The surface this antibody Fv covers on its target, a DUF3861 domain-containing protein from Bacteroidota, combines hydrophobic helical side chains with lysines and neighboring polar loops.

Target sequence: MKKGNHYKITLEQTKLLDEKAPLQTPIVLEFMNHDEIFKIIEMIKSKNPFDDENQSVEFALGLKLFLEVVMKNKEHPLFEELIPAIKTFMPKLKGSLK

Starting Fv: VH: QVQLQESGPGLVKPSETLSLTCTVSGFPVFLYFLHWVRQAPGKGLEWLGVIKSIFSAEYNTPFTSRLTISVDTSKNQFSLKLSSVTAADTAVYYCAREYNDALDHWGQGTLVTVSS VL: EIVLTQSPDFQSVTPKEKVTITCRASQSVDNGLHWYQQKPDQSPKLLIKHASTLVSGIPSRFSGSGSGTDFTLTINSLEAEDAATYYCQQSDSWPYTFGQGTKLEIK

In silico complex, binder last:
């Protein structure tokens, strides 16, 4: 069994506040993640912590993308002050999904 | 100074649960894959499993029904529980950190004996 | 599951000689093959990662080569302190697996 799950995200603009501005070309991102992200999305949706299923999806996907960047850039000074907060946040998140 | 240290009871009775904790210093556990490996007396190394995140672990096939690996990111610890042990589970147990695909730092190991 | 088979199981070697240990994988692991040294009553120690990359602090007499299924650990000009058991390990696929080990003794 190979390591990692492979994903593709497409981000499209559908409407802008400036109604006259042209829409940008979609961003296509291919990436690998060690987690099964769809299972995480369903787990968070089932608890519905924000009383909005769309926010559960946004949170789960955003969390996984962000943490993967932190994990790949462990020593980057941008993340230095954030590391202690992540350490305490993750057990709280785990507990809320039980 | 990266350090890993195994702790837990050295003697466990058959059919009970073996429980070990790895206490880590010098790096935050949530940034790394963290492994358990064991070695029966006079035998080779046997990979048991890995905790990859608070969401997922991988276990070696013979252990999928009896092994749980978990992580506590705030205590900077991860743990092993192996249920229904027999004498075949007598071994030195190591925790180890994965960095760039290789197990670059290991604990000193702790002997666990399964005996009546 | 990927089986790693080391050769030889045991070797008695004179100091200053060249030692070659092989590891054969049951299927390709690309360069996801690593070598460890374990001395009696000690934890394993990473020597070489990704088939050929020498870990910082490891003596240059150690080298590794190979890719895919066939890998070699070489010790050029063996020292007495190199008496140990050597393991290969693959990280290409779950579960991770170790070779059975090669015990190296000094004559």
């Amino acid at each position: 069994m190979k390591k990692g799950n492979h994903y593709k995200i497409t981000l499209e603009q559908t409407k802008l506040l400036d109604e006259k501005a042209p829409l940008q070309t979609p961003i296509v991102l291919e990436f690998m993640n060690h987690d099964e992200i769809f299972k995480i999305i369903e787990m968070i949706k089932s608890k519905n912590p924000f009383d909005d299923e769309n926010q559960s999806v946004e949170f789960a996907l955003g969390l996984k993308l962000f943490l993967e960047v932190v994990m790949k850039n462990k020593e980057h000074p941008l993340f230095e002050e954030l590391i202690p907060a992540i350490k305490t946040f993750m057990p709280k998140l785990k507990g809320s999904l039980k | 100074q990266v350090q890993l240290q195994e702790s837990g009871p050295g003697l466990v009775k058959p059919s009970e649960t073996l429980s070990l904790t790895c206490t880590v210093s010098g790096f935050p556990v949530f940034l790394y894959f963290l492994h358990w490996v064991r070695q029966a007396p006079g035998k080779g190394l046997e990979w048991l499993g890995v905790i990859k995140s608070i969401f997922s672990a991988e276990y070696n096939t013979p252990f999928t029904s009896r092994l749980t690996i978990s992580v506590d990111t705030s205590k900077n610890q991860f743990s092993l529980k192996l249920s229904s042990v027999t004498a075949a589970d007598t071994a030195v147990y190591y925790c180890a950190r994965e960095y760039n695909d290789a197990l670059d730092h290991w604990g000193q190991g702790t002997l666990v004996t399964v005996s009546s | 599951e990927i089986v790693l088979t080391q050769s030889p199981d045991f070797q008695s070697v004179t100091p200053k000689e060249k030692v070659t240990i092989t590891c054969r994988a049951s299927q390709s692991v690309d360069n996801g093959l690593h070598w460890y040294q374990q001395k009696p009553d000690q934890s394993p120690k990473l020597l070489i990662k990704h088939a050929s990359t020498l870990v910082s602090g490891i003596p240059s007499r150690f080298s590794g080569s190979g890719s895919g299924t066939d890998f070699t650990l070489t010790i050029n000009s063996l020292e007495a302190e190199d008496a140990a058991t050597y393991y290969c390990q693959q990280s290409d696929s779950w579960p991770y697996t170790f070779g059975q080990g090669t015990k190296l003794e000094i004559k």

Structures and binding outcomes alike are predictions from a modeled interface, not measurements. Binder residues carry H: (heavy chain) or L: (light chain), target residues have no prefix, and numbering is sequential along each chain. Each round mutates the parent sequence, the best design so far.

## Round 1

What does H:p.Phe30Ile/L:p.Ser91Asp/L:p.Trp94Tyr do? The calculation strongly disfavors it. In the parent sequence, H:Phe30 lies against helical Ile83, Ile86 and Lys87, while L:Ser91 and L:Trp94 engage Lys3. The variant has no reliable pose, so its contacts cannot tell us which mutation matters.

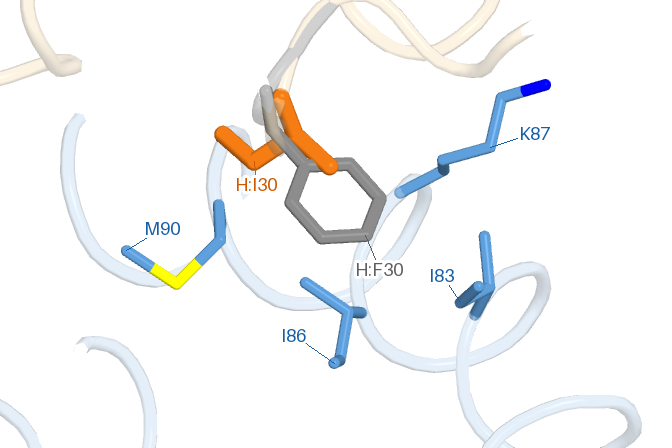
H:p.Phe30Ile beside Ile83, Ile86 and Lys87, with the old side chain gray, the new one orange and target residues blue. Throughout, dashed lines are the polar contacts of just the one model drawn; some don't hold up in repeat predictions, and the text doesn't count them.

## Round 2

How does H:p.Phe55Ile/L:p.Ser91Trp fare? It is expected to be a far weaker binder. H:Phe55, in CDR-H2, ordinarily nestles against Ile40, Leu63 and Lys64. Isoleucine may fill that space poorly, or tryptophan may crowd Lys3, but the model cannot place this variant with confidence.

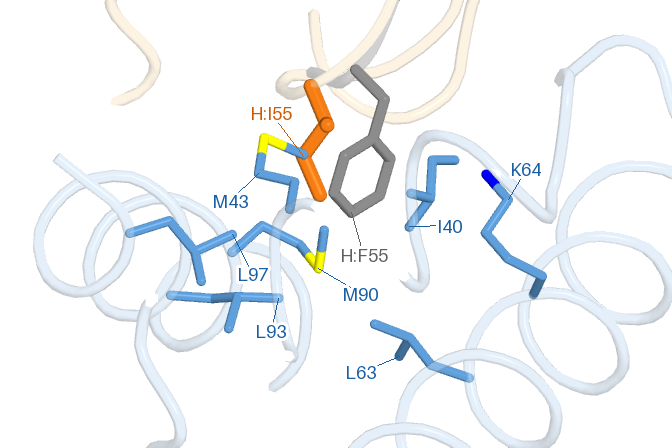
H:p.Phe55Ile among Ile40, Met43, Leu63 and Lys64.

## Round 3

What would you expect from H:p.Tyr32Thr/H:p.Ile54Leu? The pair is heavily disfavored by the calculation. H:Tyr32 originally rests on Lys74, and H:Ile54 on Met90, Leu93 and Lys94. Threonine removes a ring and leucine moves a branch point, so either could spoil the fit, though no dependable pose shows how.

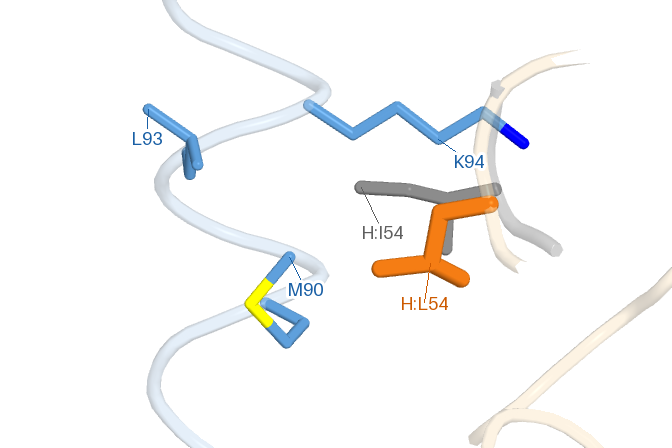
H:p.Ile54Leu beside Met90, Leu93 and Lys94.

## Round 4

And H:p.Tyr32Ala/H:p.Ser53Ala/H:p.Phe55Tyr? Much weaker binding is predicted, with the pose uncertain. The alanines remove the ring that meets Lys74 and a hydroxyl that bonds to Asp35, while tyrosine brings a polar group toward Ile40 and Leu63. These possible costs cannot be separated.

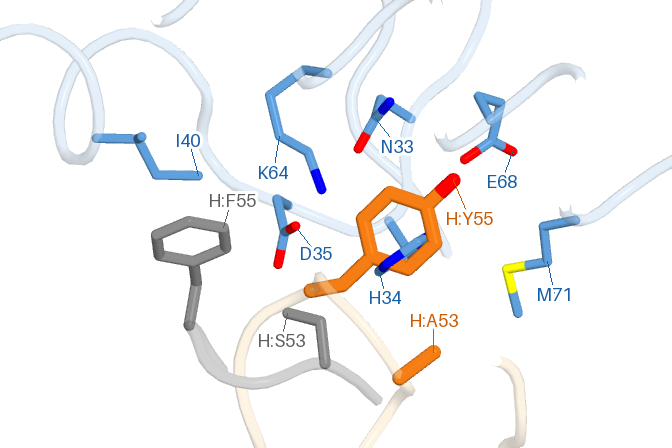
H:p.Phe55Tyr/H:p.Ser53Ala laid onto the parent sequence's pose, near His34, Asp35, Ile40 and Lys64.

## Round 5

Where does L:p.Ser91Thr/L:p.Tyr96Phe land? The calculation puts it about level with the parent sequence, which stays. L:Thr91 only grazes Lys3, and L:Phe96 keeps the ring contact without the hydroxyl. The hydrogen bonds from these positions to Lys3 vanish at little apparent cost, which suggests they are dispensable here.

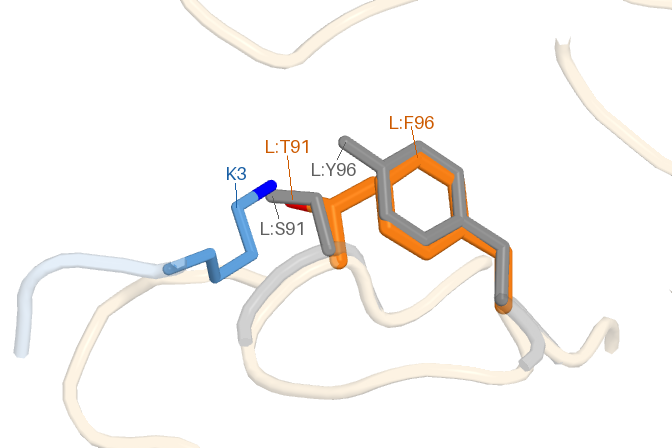
L:p.Ser91Thr/L:p.Tyr96Phe around Lys3.

## Round 6

What follows from H:p.Pro28Asp/H:p.Phe30Leu? It is favored by the calculation and becomes the parent sequence. Where proline touches Ile83, H:Asp28 instead forms a salt bridge with Lys87. H:Leu30 gives up Ile83 but keeps Ile86 and Lys87.

Elsewhere, H:Tyr99 reaches Lys74, H:Leu31 leaves Val70, and H:Glu98 loses its salt bridge to Lys3. A charge pair beside a compact hydrophobic residue plausibly suits this helix, although this round cannot divide the credit.

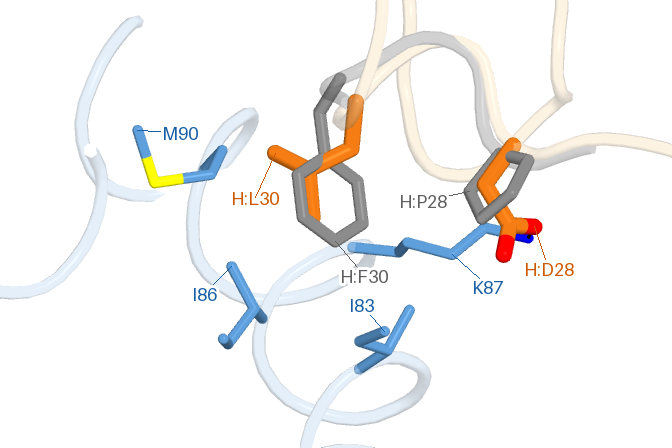
H:p.Pro28Asp/H:p.Phe30Leu alongside Ile83, Ile86 and Lys87.

## Round 7

How about H:p.Lys52Asn/L:p.Trp94Tyr? This is expected to be a much weaker binder. H:Lys52 lies against His34 and hydrogen-bonds to its backbone, whereas the shorter asparagine merely brushes Met71 and Lys94. H:Thr73 also loses its bond to Lys87.

L:Tyr94, replacing a tryptophan that now only skims Lys2, gains contact with Lys3 and a backbone bond to Met1. The heavy-chain losses may outweigh those gains.

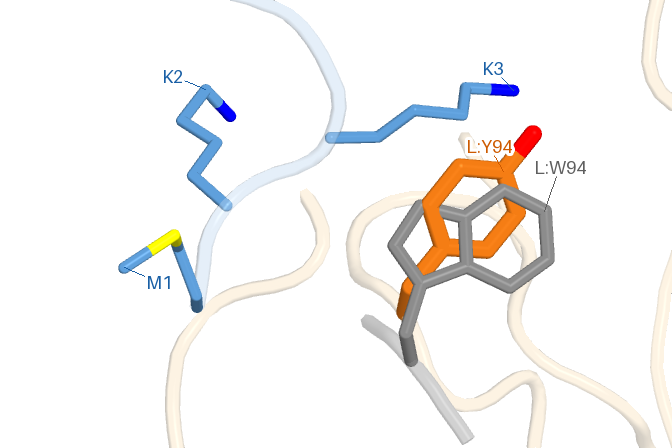
L:p.Trp94Tyr beside Met1, Lys2 and Lys3.

## Round 8

What happens with H:p.Val29Thr/L:p.Ser93Asp/L:p.Trp94Tyr? A stronger binder is expected, and all three mutations enter the parent sequence. L:Tyr94 settles against Lys3, in place of tryptophan's faint touch on Lys2. Neither H:Thr29 nor L:Asp93 holds a steady target contact, and H:Tyr99 leaves Lys74.

An aspartate may complement the lysine-rich N terminus at a distance, but no mutation is isolated. Since the same tyrosine appears in round 7, suspicion there shifts toward H:Asn52.

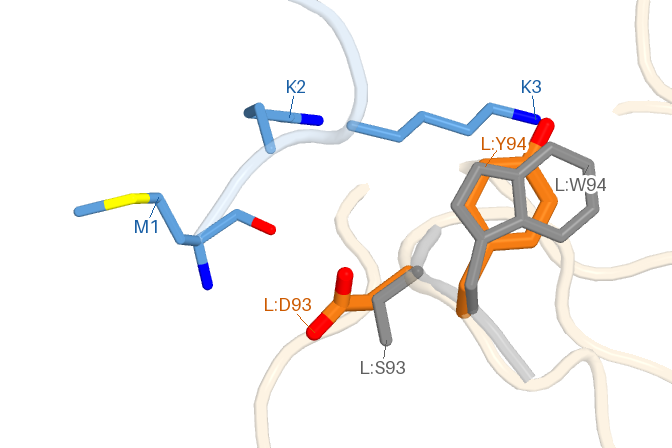
L:p.Ser93Asp/L:p.Trp94Tyr near Met1, Lys2 and Lys3.

## Round 9

What does H:p.Leu31Thr do alone? It is strongly disfavored by the calculation. Threonine keeps leucine's packing and backbone hydrogen bond with Lys74, while L:Asp92 loses its salt bridge to Lys2. The local contacts do not explain so large an effect; perhaps leucine's nonpolar bulk helps seat CDR-H1.

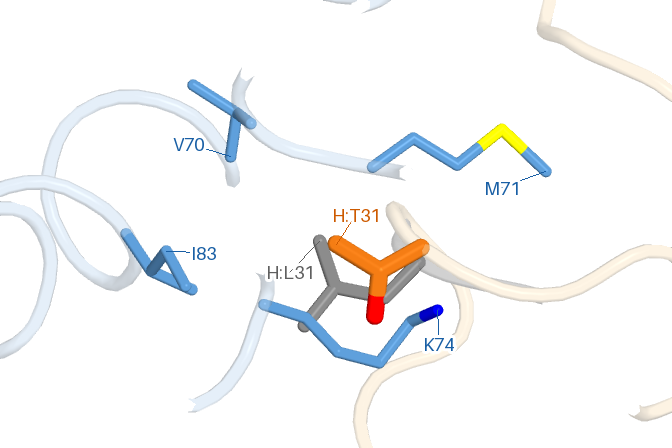
H:p.Leu31Thr among Val70, Met71, Lys74 and Ile83.

## Round 10

Which way does H:p.Leu30Phe/H:p.Leu103Phe/L:p.Gly32Leu go? Toward far weaker predicted binding. H:Phe30 recovers Ile83, H:Phe103 makes no lasting target contact, and L:Leu32 scarcely reaches Met1. Meanwhile H:Phe55 loses Leu63, and H:Ser74 its backbone bond to Lys87. The added bulk may shift how the Fv sits.

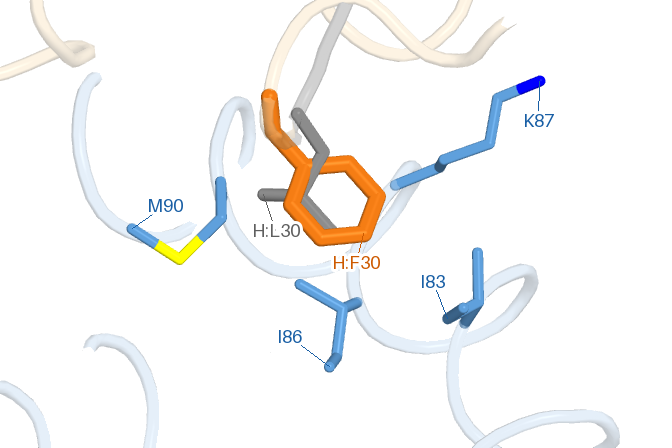
H:p.Leu30Phe facing Ile83, Ile86, Lys87 and Met90.

## Round 11

How would you judge H:p.Tyr32Leu/H:p.Glu98Tyr? The calculation disfavors it by a wide margin. It removes both the ring against Lys74 and a carboxylate that, in the current parent sequence, again pairs with Lys3. Rings and acids both suit lysine, so either loss could matter, but no trustworthy pose emerges.

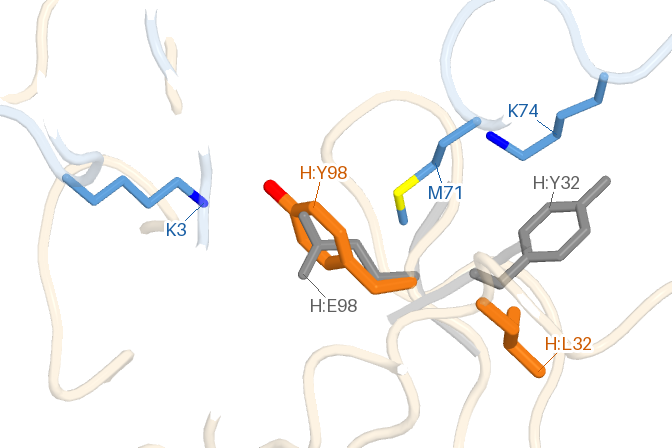
H:p.Tyr32Leu/H:p.Glu98Tyr overlaid on the parent sequence's pose, with Lys3, Met71 and Lys74.

## Round 12

What about H:p.Leu30Phe by itself? It is expected to be a weaker binder. The ring adds Ile83 to leucine's contacts, yet H:Phe55 again loses Leu63, and H:Thr73 no longer lies against Lys87. A local gain seems to cost packing elsewhere, and this isolated comparison supports leucine in the present background.

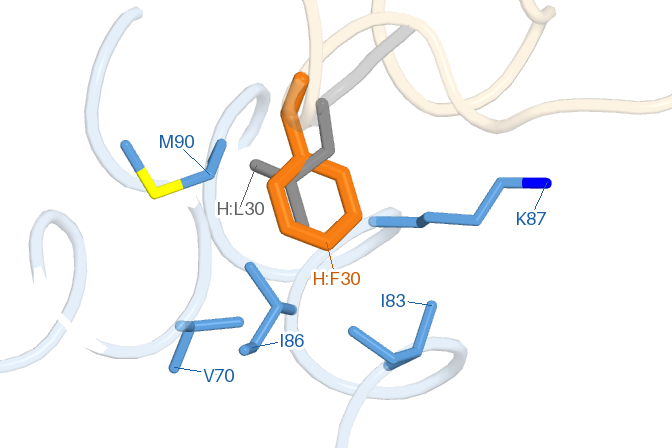
H:p.Leu30Phe with Val70, Ile83, Ile86 and Lys87.

## Round 13

What comes of L:p.Asn31Thr? Predicted binding is essentially unchanged, and the parent sequence stands. Neither side chain at this CDR-L1 position steadily engages the target, which fits a neutral exchange of small polar residues.

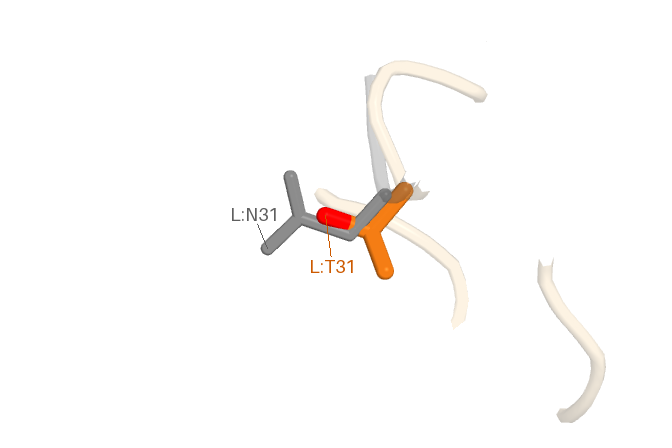
L:p.Asn31Thr, with no target residue near enough to draw.

## Round 14

How does H:p.Leu30Glu/L:p.Tyr96Gln compare? It is sharply disfavored by the calculation, and its placement is unresolved. Glutamate might pair with Lys87, but it puts charge where leucine meets hydrophobic Ile86. Glutamine removes the ring beside Lys3 that phenylalanine preserves in round 5. Either could be responsible.

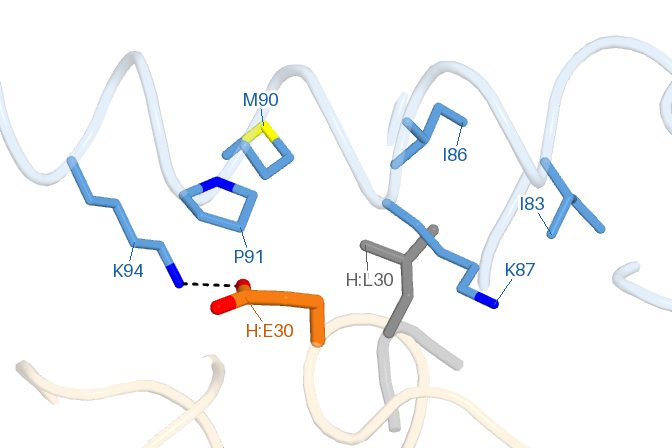
H:p.Leu30Glu near Ile83, Ile86, Lys87 and Met90.

## Round 15

What is your guess for H:p.Phe55Leu? A far weaker binder is expected. Phenylalanine spans Asp35, Ile40, Leu63 and Lys64; leucine trades them all for Met43, while H:Leu31 picks up Ile83. Hydrophobicity alone appears insufficient at a site that probably needs the ring's reach and flat shape.

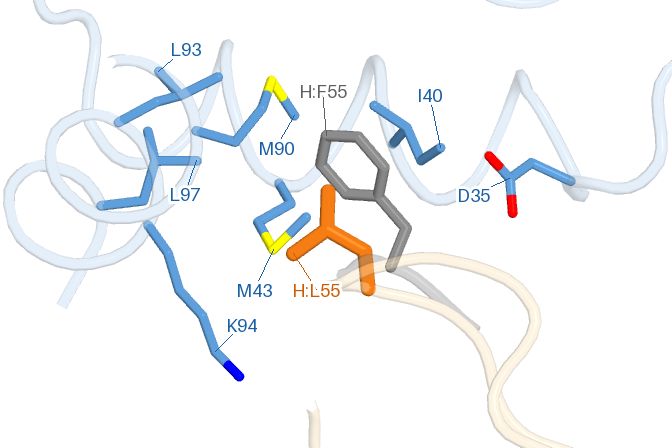
H:p.Phe55Leu among Asp35, Ile40, Met43 and Leu93.

## Round 16

And what of H:p.Tyr32Phe/H:p.Phe55Tyr? The calculation strongly disfavors it and yields no convincing pose. A hydroxyl disappears beside Lys74, and another appears on the ring that meets Ile40 and Leu63. Burying an unpaired hydroxyl would fit both this result and round 4, but H:Tyr32 changes in each, so the cause stays open.

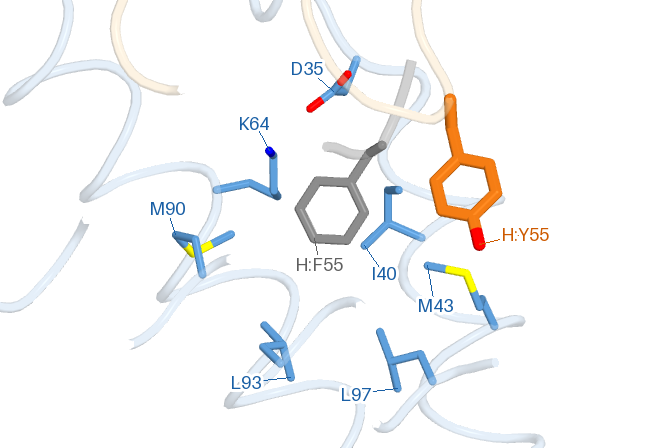
H:p.Phe55Tyr near Asp35, Ile40, Met43 and Lys64.

## Round 17

Where does H:p.Ser56Tyr/L:p.Tyr94Gln/L:p.Tyr96Gln lead? To weaker expected binding. H:Tyr56 lies against His34 and Asp35 but lacks serine's hydrogen bond to Asp35, and H:Lys52 loses its bond to His34. Neither glutamine holds Lys3 as the tyrosines do, and L:Ser91 loses its bond there too. The new packing apparently fails to compensate.

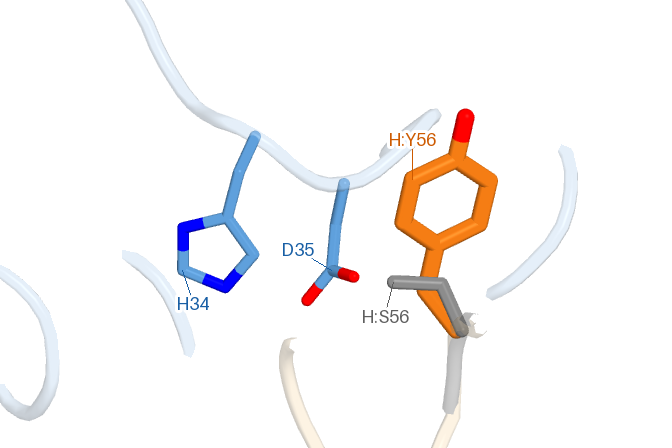
H:p.Ser56Tyr beside His34 and Asp35.

## Round 18

What does H:p.Leu34Asn bring? It is favored by the calculation and carried forward. Neither leucine nor asparagine steadily touches the target, so contacts offer no explanation. An indirect effect on the shape of CDR-H1 is one possibility.

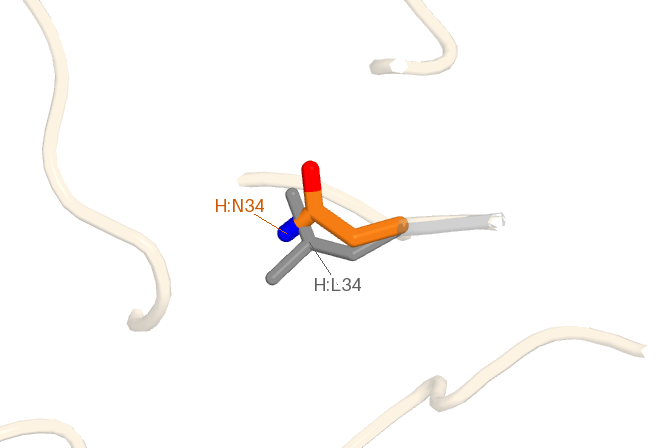
H:p.Leu34Asn, with no target residue within drawing range.

## What the predictions favor

The best design combines the mutations of rounds 6, 8 and 18. It is expected to be a much stronger binder than the starting Fv, with moderate confidence in its modeled interface.

Final Fv: VH: QVQLQESGPGLVKPSETLSLTCTVSGFDTLLYFNHWVRQAPGKGLEWLGVIKSIFSAEYNTPFTSRLTISVDTSKNQFSLKLSSVTAADTAVYYCAREYNDALDHWGQGTLVTVSS VL: EIVLTQSPDFQSVTPKEKVTITCRASQSVDNGLHWYQQKPDQSPKLLIKHASTLVSGIPSRFSGSGSGTDFTLTINSLEAEDAATYYCQQSDDYPYTFGQGTKLEIK

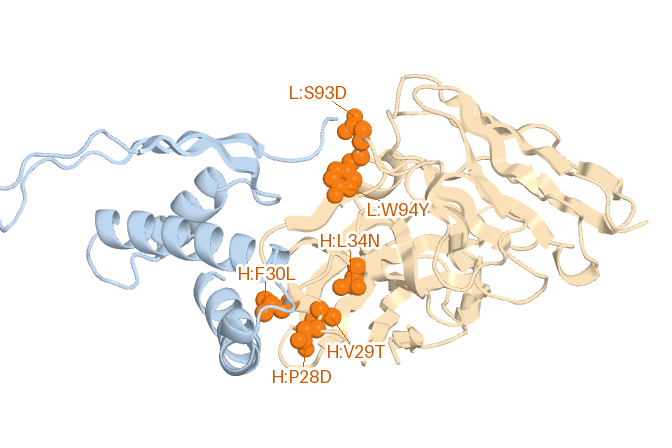
The final complex, with the target pale blue, the binder pale orange and side chains that differ from the start as orange spheres.

Against the helices, the predictions favor closely fitted hydrophobic side chains: H:Phe55 at Ile40, Leu63 and Lys64, H:Leu30 at Ile86, and probably H:Ile54 at Met90 and Leu93. Acidic H:Asp28 pairs with Lys87, whose backbone is held by framework residues H:Thr73 and H:Ser74.

Along the loops, the favored designs keep H:Leu31 and H:Tyr32 at Lys74, H:Phe33 and the long H:Lys52 at His34, and the small hydroxyl donors H:Ser53 and H:Ser56 at Asp35. The rings of L:Tyr94 and L:Tyr96 meet Lys3, and H:Asn34 is preferred without a steady contact of its own.

Single mutations argue against H:Leu55, H:Thr31 and H:Phe30. Combined mutations suggest, less firmly, avoiding a shorter residue in place of H:Lys52, any replacement of H:Tyr32, and the loss of the rings around Lys3.